Interviewer: How does the starting design sit on its target, an AsnC/Lrp ligand binding domain-containing transcription regulator from Thermoproteaceae?

The target sequence is: MFEIFILVQTKVGKAFQVTEQIRSIPGIKSTYTVTGPYDIIASMEIENIESLEDIIKRIHAIDGVERTLTAMVIKKY

The starting nanobody is: QLQLVESGGGLVQAGGSMRLSCAASRNVDFFWVGWHRQAPGKQRELVAKILILKITYADSVKGRFTISRDNTKNTVYLQMNSLKVEDTAVYYCAAFDLDTGETYWGQGTQVTVSS

Designer: Every structure and binding effect here comes from computation, not experiment. Numbering runs sequentially along each chain, without an antibody scheme.

In the binder's CDR1, Trp32 rests against target Ile49, Glu50 and Glu53, all helical residues. In CDR2, Lys49 forms a salt bridge with target Glu53, Leu51 meets target Met72, Lys54 touches target Phe2 and Ile49, and Thr56 hydrogen-bonds to target Glu50.

In CDR3, Phe96 lies against target Glu53, Ile56 and Lys57. Binder Leu98 contacts target Leu52, Ile56 and Thr70, with a hydrogen bond from its backbone to that threonine. Binder Asp99 hydrogen-bonds to target His60, Thr68 and Thr70.

Interviewer: Tell me whether L98D leaves the nanobody binding better or worse.

Designer: Far better, by prediction, and this mutant becomes the running best. Binder Asp98 keeps touching target Ile56, hydrogen-bonds to Thr70, and bonds through its backbone to target His60 and Thr68. Binder Trp32 shifts from target Ile49 and Glu50 onto Leu52, Ile56 and Thr70, while binder Leu51 leaves target Met72. Aspartate may suit the polar strand while freeing a greasy patch for the tryptophan.

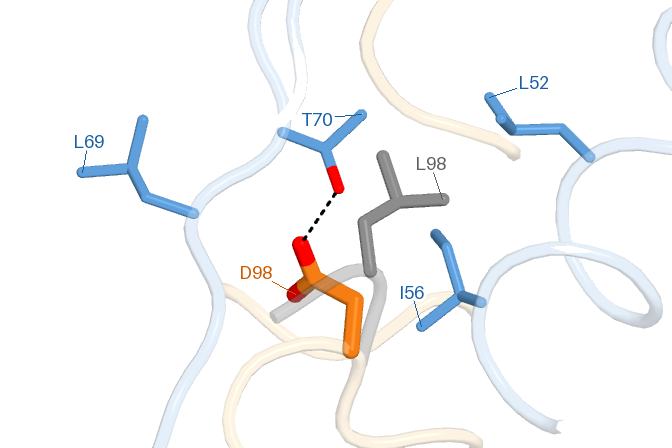
L98D, with the old side chain gray, the new one orange, and target Leu52, Ile56, Leu69 and Thr70 blue. Each close-up shows one of several predicted models, with close polar atoms joined by dashes; some don't hold up in repeat predictions, and the text doesn't count them.

Interviewer: Does F96Y make it a better binder?

Designer: No, a far worse one in the prediction. Phenylalanine lies against target Glu53, Ile56 and Lys57, but the tyrosine mutant has no reliable placement. The added hydroxyl may be hard to accommodate against that helix.

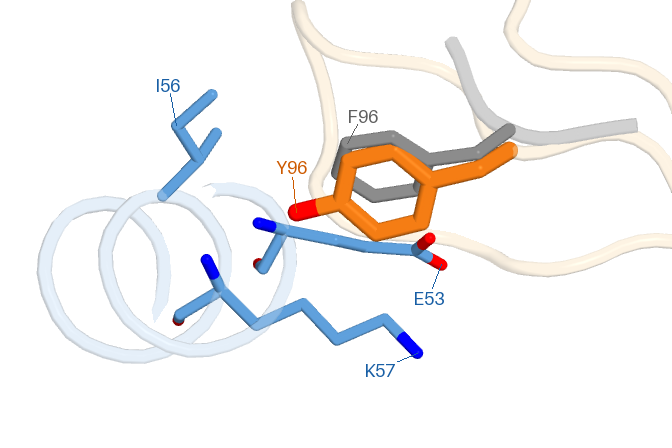
F96Y laid onto the earlier pose, beside target Glu53, Ile56 and Lys57.

Interviewer: True or false: F96H weakens binding.

Designer: True, it is predicted to be much weaker. No trustworthy pose emerges, so the new contacts are unknown. A smaller, more polar ring probably covers target Ile56 and the carbon stems of Glu53 and Lys57 less well.

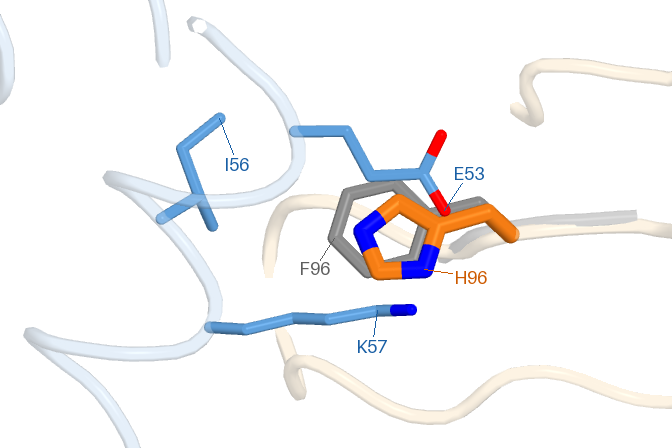
F96H overlaid on the earlier pose, with target Glu53, Ile56 and Lys57.

Interviewer: Sort D98T into one of three bins: stronger, weaker or no change.

Designer: Weaker, by a large computed margin, and the binding position becomes uncertain. Threonine can hydrogen-bond, but it is neutral and branches close to the backbone, so it may not reproduce aspartate's fit against target Thr70.

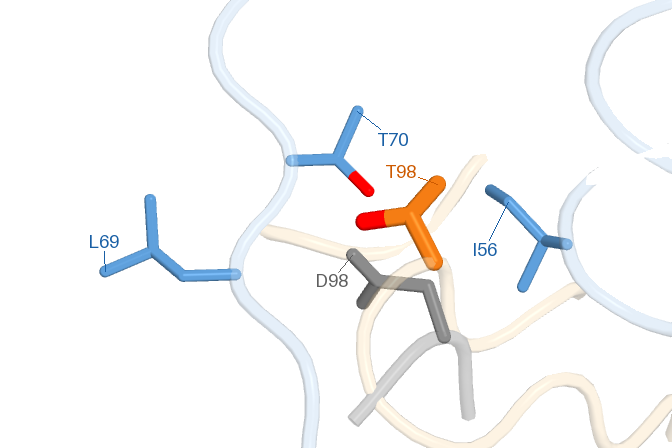
D98T beside target Ile56, Leu69 and Thr70.

Interviewer: Is the T100I mutant going to bind worse?

Designer: No, it is expected to bind about equally, and the swap is not kept. Either residue at this CDR3 position bonds to target His60 through its backbone, which may explain the tolerance. A new hydrogen bond from binder Thr103 to target Glu53 brings no evident benefit.

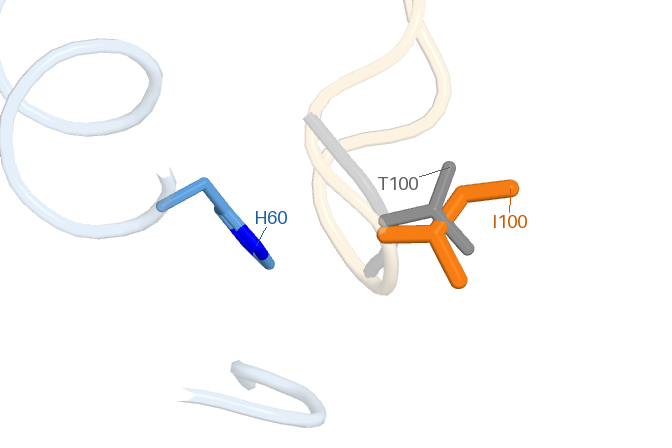
T100I next to target His60.

Interviewer: Could you help me understand how I52L affects recognition of the target?

Designer: Predicted recognition improves, and the swap joins the running best. Both isomers touch target Met72 from CDR2. Binder Lys54 now reaches that methionine too, while binder Leu53 and Asp98 lose touch with target Ile74 and Ile56, respectively. Leucine's branching may settle the loop better, though the contacts give no clear explanation.

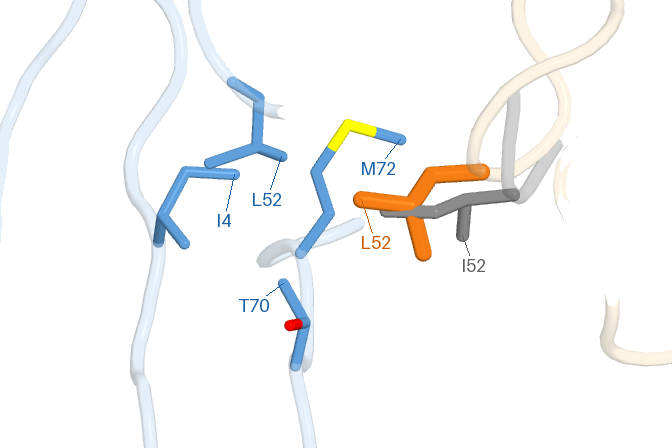
I52L among target Ile4, Leu52, Thr70 and Met72.

Interviewer: Does L51G leave binding better or worse than the running best?

Designer: Far worse, as modelled. By now binder Leu51 rests on target Ile49, whereas the glycine mutant cannot be placed with confidence. Removing the side chain probably costs hydrophobic contact and may loosen CDR2.

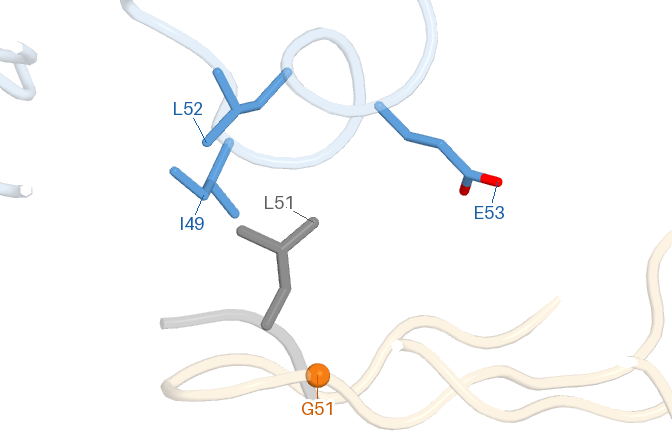
L51G near target Ile49, Leu52 and Glu53.

Interviewer: Do D99E and G101A together make a better binder?

Designer: Yes, they are predicted to, and both CDR3 swaps carry forward. Binder Glu99 retains aspartate's salt bridge to target Arg67 and its backbone bonds to His60 and Thr68. Binder Ala101 nestles against target Lys57 and His60, where glycine only grazes the histidine. Binder Asp98 and Thr100 lose their backbone bonds to target His60. The new methyl may fill a gap, but neither swap can be credited alone.

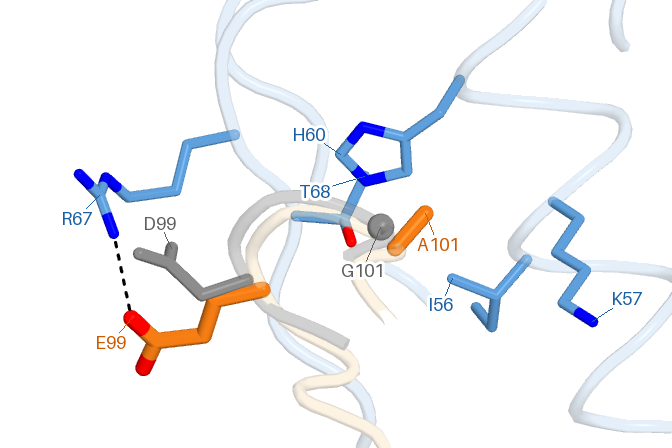
D99E and G101A with target Ile56, Lys57, His60, Arg67 and Thr68.

Interviewer: True or false: F96R makes a weaker binder.

Designer: True, computed binding falls sharply, and no dependable pose remains. Although target Glu53 offers an opposite charge, arginine would also sit by target Ile56 and Lys57, which probably favor phenylalanine's uncharged ring.

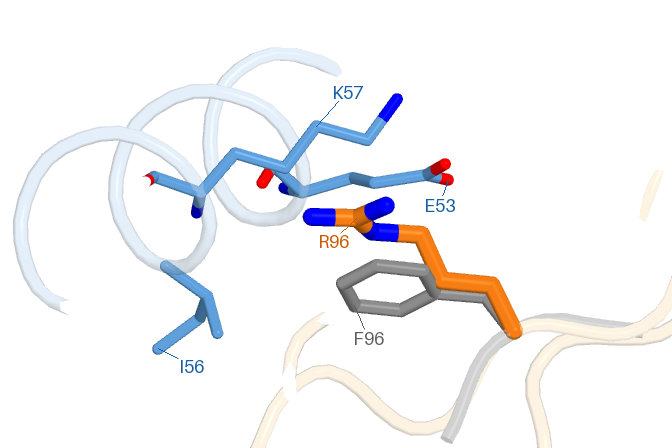
F96R superimposed on the earlier pose, by target Glu53, Ile56 and Lys57.

Interviewer: Where does W32S belong: stronger, weaker or unchanged?

Designer: Weaker, according to the prediction. The CDR1 tryptophan spans target Leu52, Glu53, Ile56 and Thr70, while serine offers just a hydrogen bond to Glu53. That bond apparently cannot replace broad nonpolar coverage.

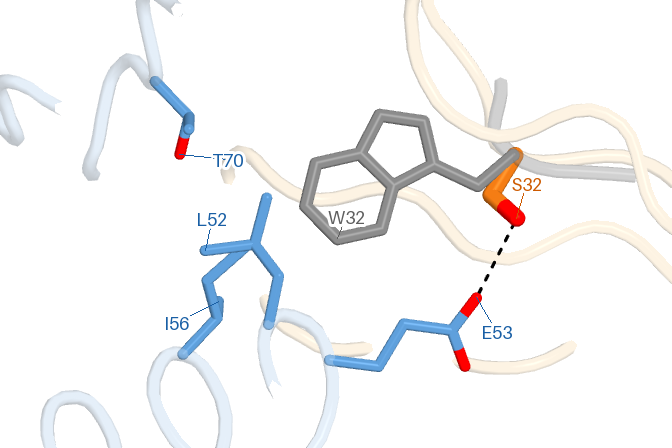
W32S facing target Leu52, Glu53, Ile56 and Thr70.

Interviewer: Will the mutant with W32A and T56I bind worse?

Designer: Yes, worse binding is expected. Binder Ala32 only brushes target Glu53, giving up the rest of tryptophan's patch. In CDR2, Ile56 keeps threonine's contact with target Glu50 and adds Ile49. Losing the large ring is a plausible cause, given W32S, but these two swaps are not separated.

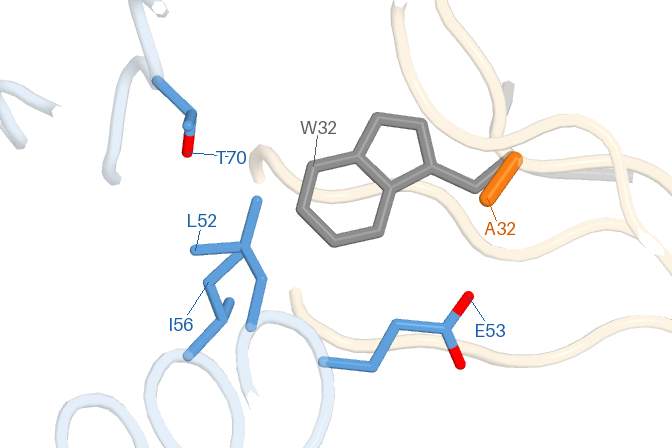
W32A with target Leu52, Glu53, Ile56 and Thr70.

Interviewer: I wonder what I50M together with D98L does to recognition.

Designer: Modelled recognition suffers greatly, with no convincing bound arrangement. Binder Ile50, in CDR2, has no steady target contact, whereas Asp98 hydrogen-bonds to target Thr68 and Thr70. Disrupting those bonds could explain it, though methionine might also disturb its own loop.

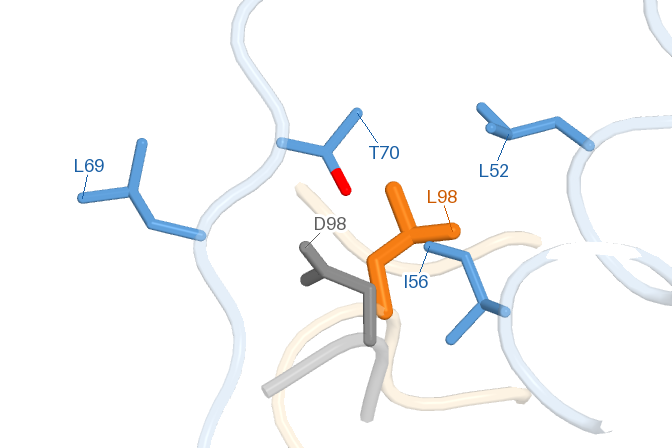
D98L beside target Leu52, Ile56, Leu69 and Thr70.

Interviewer: Tell me whether F96W binds better or worse than the running best.

Designer: Worse, in the prediction. The new ring still meets target Glu53, Ile56 and Lys57. However, binder Trp32 loses its packing against target Leu52, Glu53 and Ile56, hydrogen-bonding to Glu53 instead. The bulkier ring may crowd it, and new contacts from binder Phe31 to target Leu52 and binder Leu52 to target Ile49 do not appear to compensate.

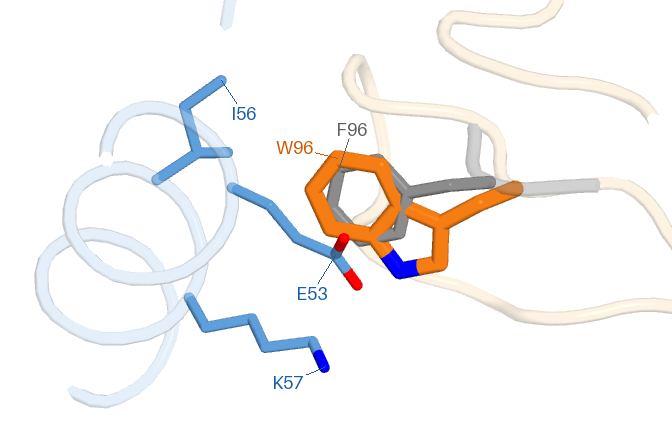
F96W against target Glu53, Ile56 and Lys57.

Interviewer: Does D98L alone improve the binder?

Designer: No, predicted binding is far worse. Although leucine is the starting residue, restoring it here leaves no reliable pose, even without I50M. Its side chain cannot hydrogen-bond to target Thr70 as aspartate's can, and may compete with binder Trp32 for space.

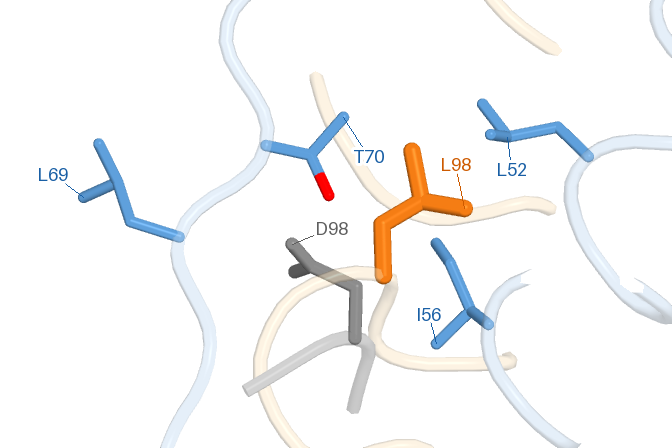
D98L near target Leu52, Ile56, Leu69 and Thr70.

Interviewer: True or false: F96V weakens binding.

Designer: True, and the computed loss is large. Valine only skims target Glu53 and Lys57 and no longer reaches Ile56. Binder Trp32 loses target Thr70, and binder Asp98 loses bonds to target Thr68 and the Thr70 backbone. CDR3 gains hydrogen bonds to target Lys57 and His60, but the short side chain seems to unseat the surrounding interface.

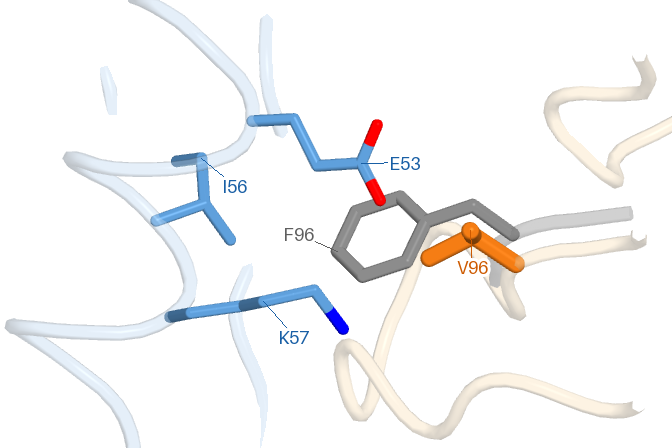
F96V alongside target Glu53, Ile56 and Lys57.

Interviewer: Which bin takes E99Y: stronger, weaker or no change?

Designer: Weaker, as predicted. Tyrosine still leans on target Arg67 and keeps the backbone pairing with Thr68, but the salt bridge and the backbone bond to target His60 disappear. This suggests that the negative charge matters beside that arginine.

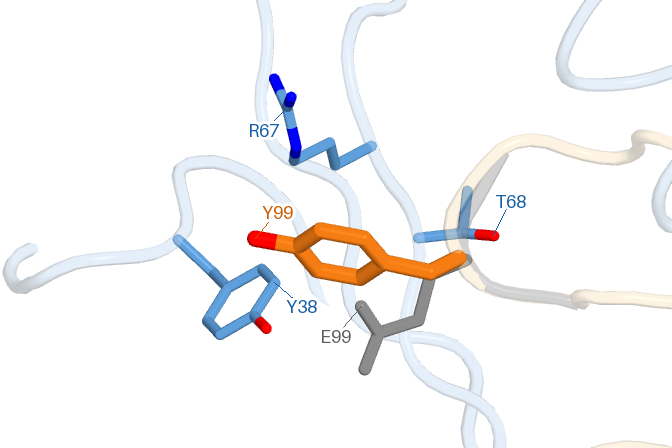
E99Y with target Tyr38, Arg67 and Thr68.

Interviewer: Is A101L going to bind worse?

Designer: Yes, it is expected to be much worse, and its placement is uncertain. Alanine fits against target Lys57 and His60, where there may be too little room for leucine.

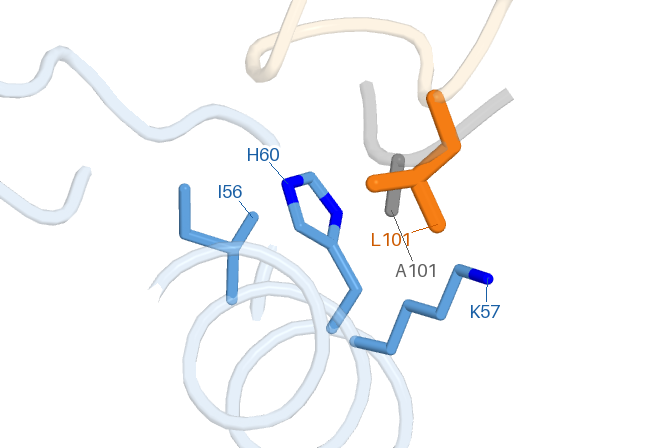
A101L beside target Ile56, Lys57 and His60.

Interviewer: Help me understand the effect of T103A on recognition.

Designer: Predicted recognition suffers badly. This CDR3 threonine only grazes target Glu53 and Lys57, and alanine makes no lasting contact. Binder Thr56 also loses target Glu50. Those small changes do not explain so large a drop.

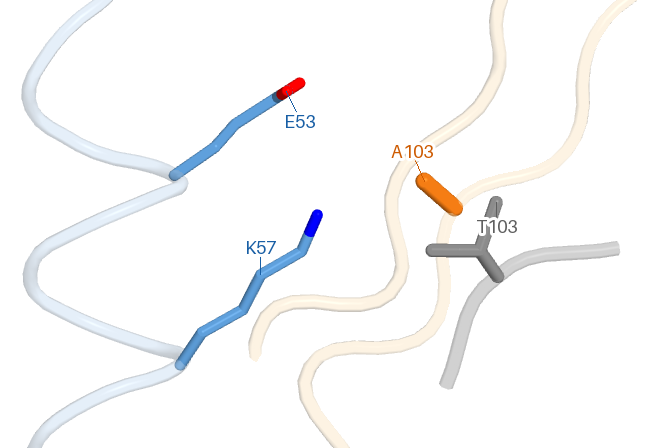
T103A near target Glu53 and Lys57.

Interviewer: Does T56K leave binding better or worse?

Designer: Worse, by prediction. The CDR2 lysine keeps threonine's contact with target Glu50 and adds a salt bridge, but binder Asp98 loses its bond to the backbone of target Thr70. The new charge pair may be worth less than the fit it disturbs.

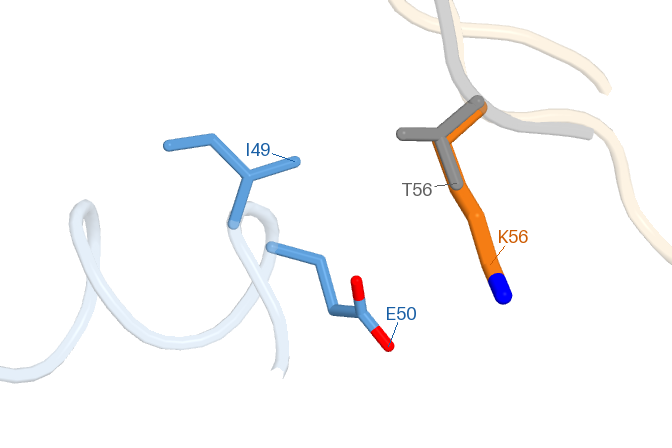
T56K next to target Ile49 and Glu50.

Interviewer: Which design comes out best overall?

Designer: The one carrying I52L, L98D, D99E and G101A. It is predicted to bind far better than the start, with a confidently modelled interface.

Its sequence is: QLQLVESGGGLVQAGGSMRLSCAASRNVDFFWVGWHRQAPGKQRELVAKILLLKITYADSVKGRFTISRDNTKNTVYLQMNSLKVEDTAVYYCAAFDDETAETYWGQGTQVTVSS

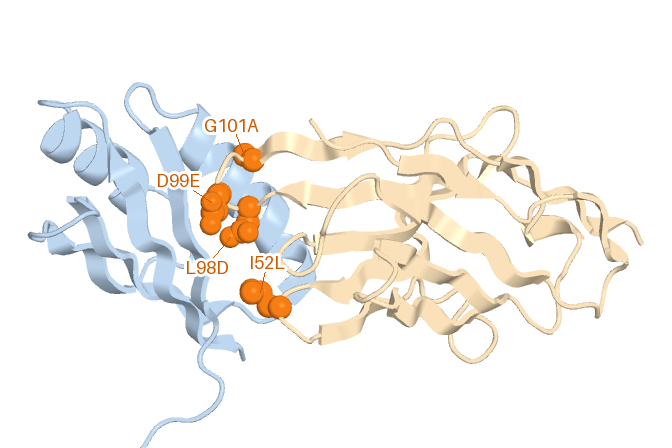
The whole final complex, with the target pale blue, the binder pale orange, and the side chains changed by I52L, L98D, D99E and G101A as orange spheres.

Interviewer: What does this target want from a binder?

Designer: The predictions favor two aromatic residues against the target helix around Glu53 and Ile56: binder Trp32 and Phe96. Along the target's strand they favor acidic residues, with binder Asp98 hydrogen-bonding to target Thr68 and Thr70, and binder Glu99 pairing with target Arg67. A small side chain, binder Ala101, suits the space by target Lys57 and His60.

In CDR2, they favor hydrophobic Leu51 and Leu52 against target Ile49 and Met72, respectively. Binder Lys49 supplies a salt bridge to target Glu53, though no swap tests its value.

They argue against shrinking binder Trp32, Leu51 or Thr103, removing the acid at 98 or 99, or placing leucine at 101 or lysine at 56. At binder position 96, the larger, smaller, more polar and charged alternatives all fare worse in the predictions, so phenylalanine is the side chain to keep.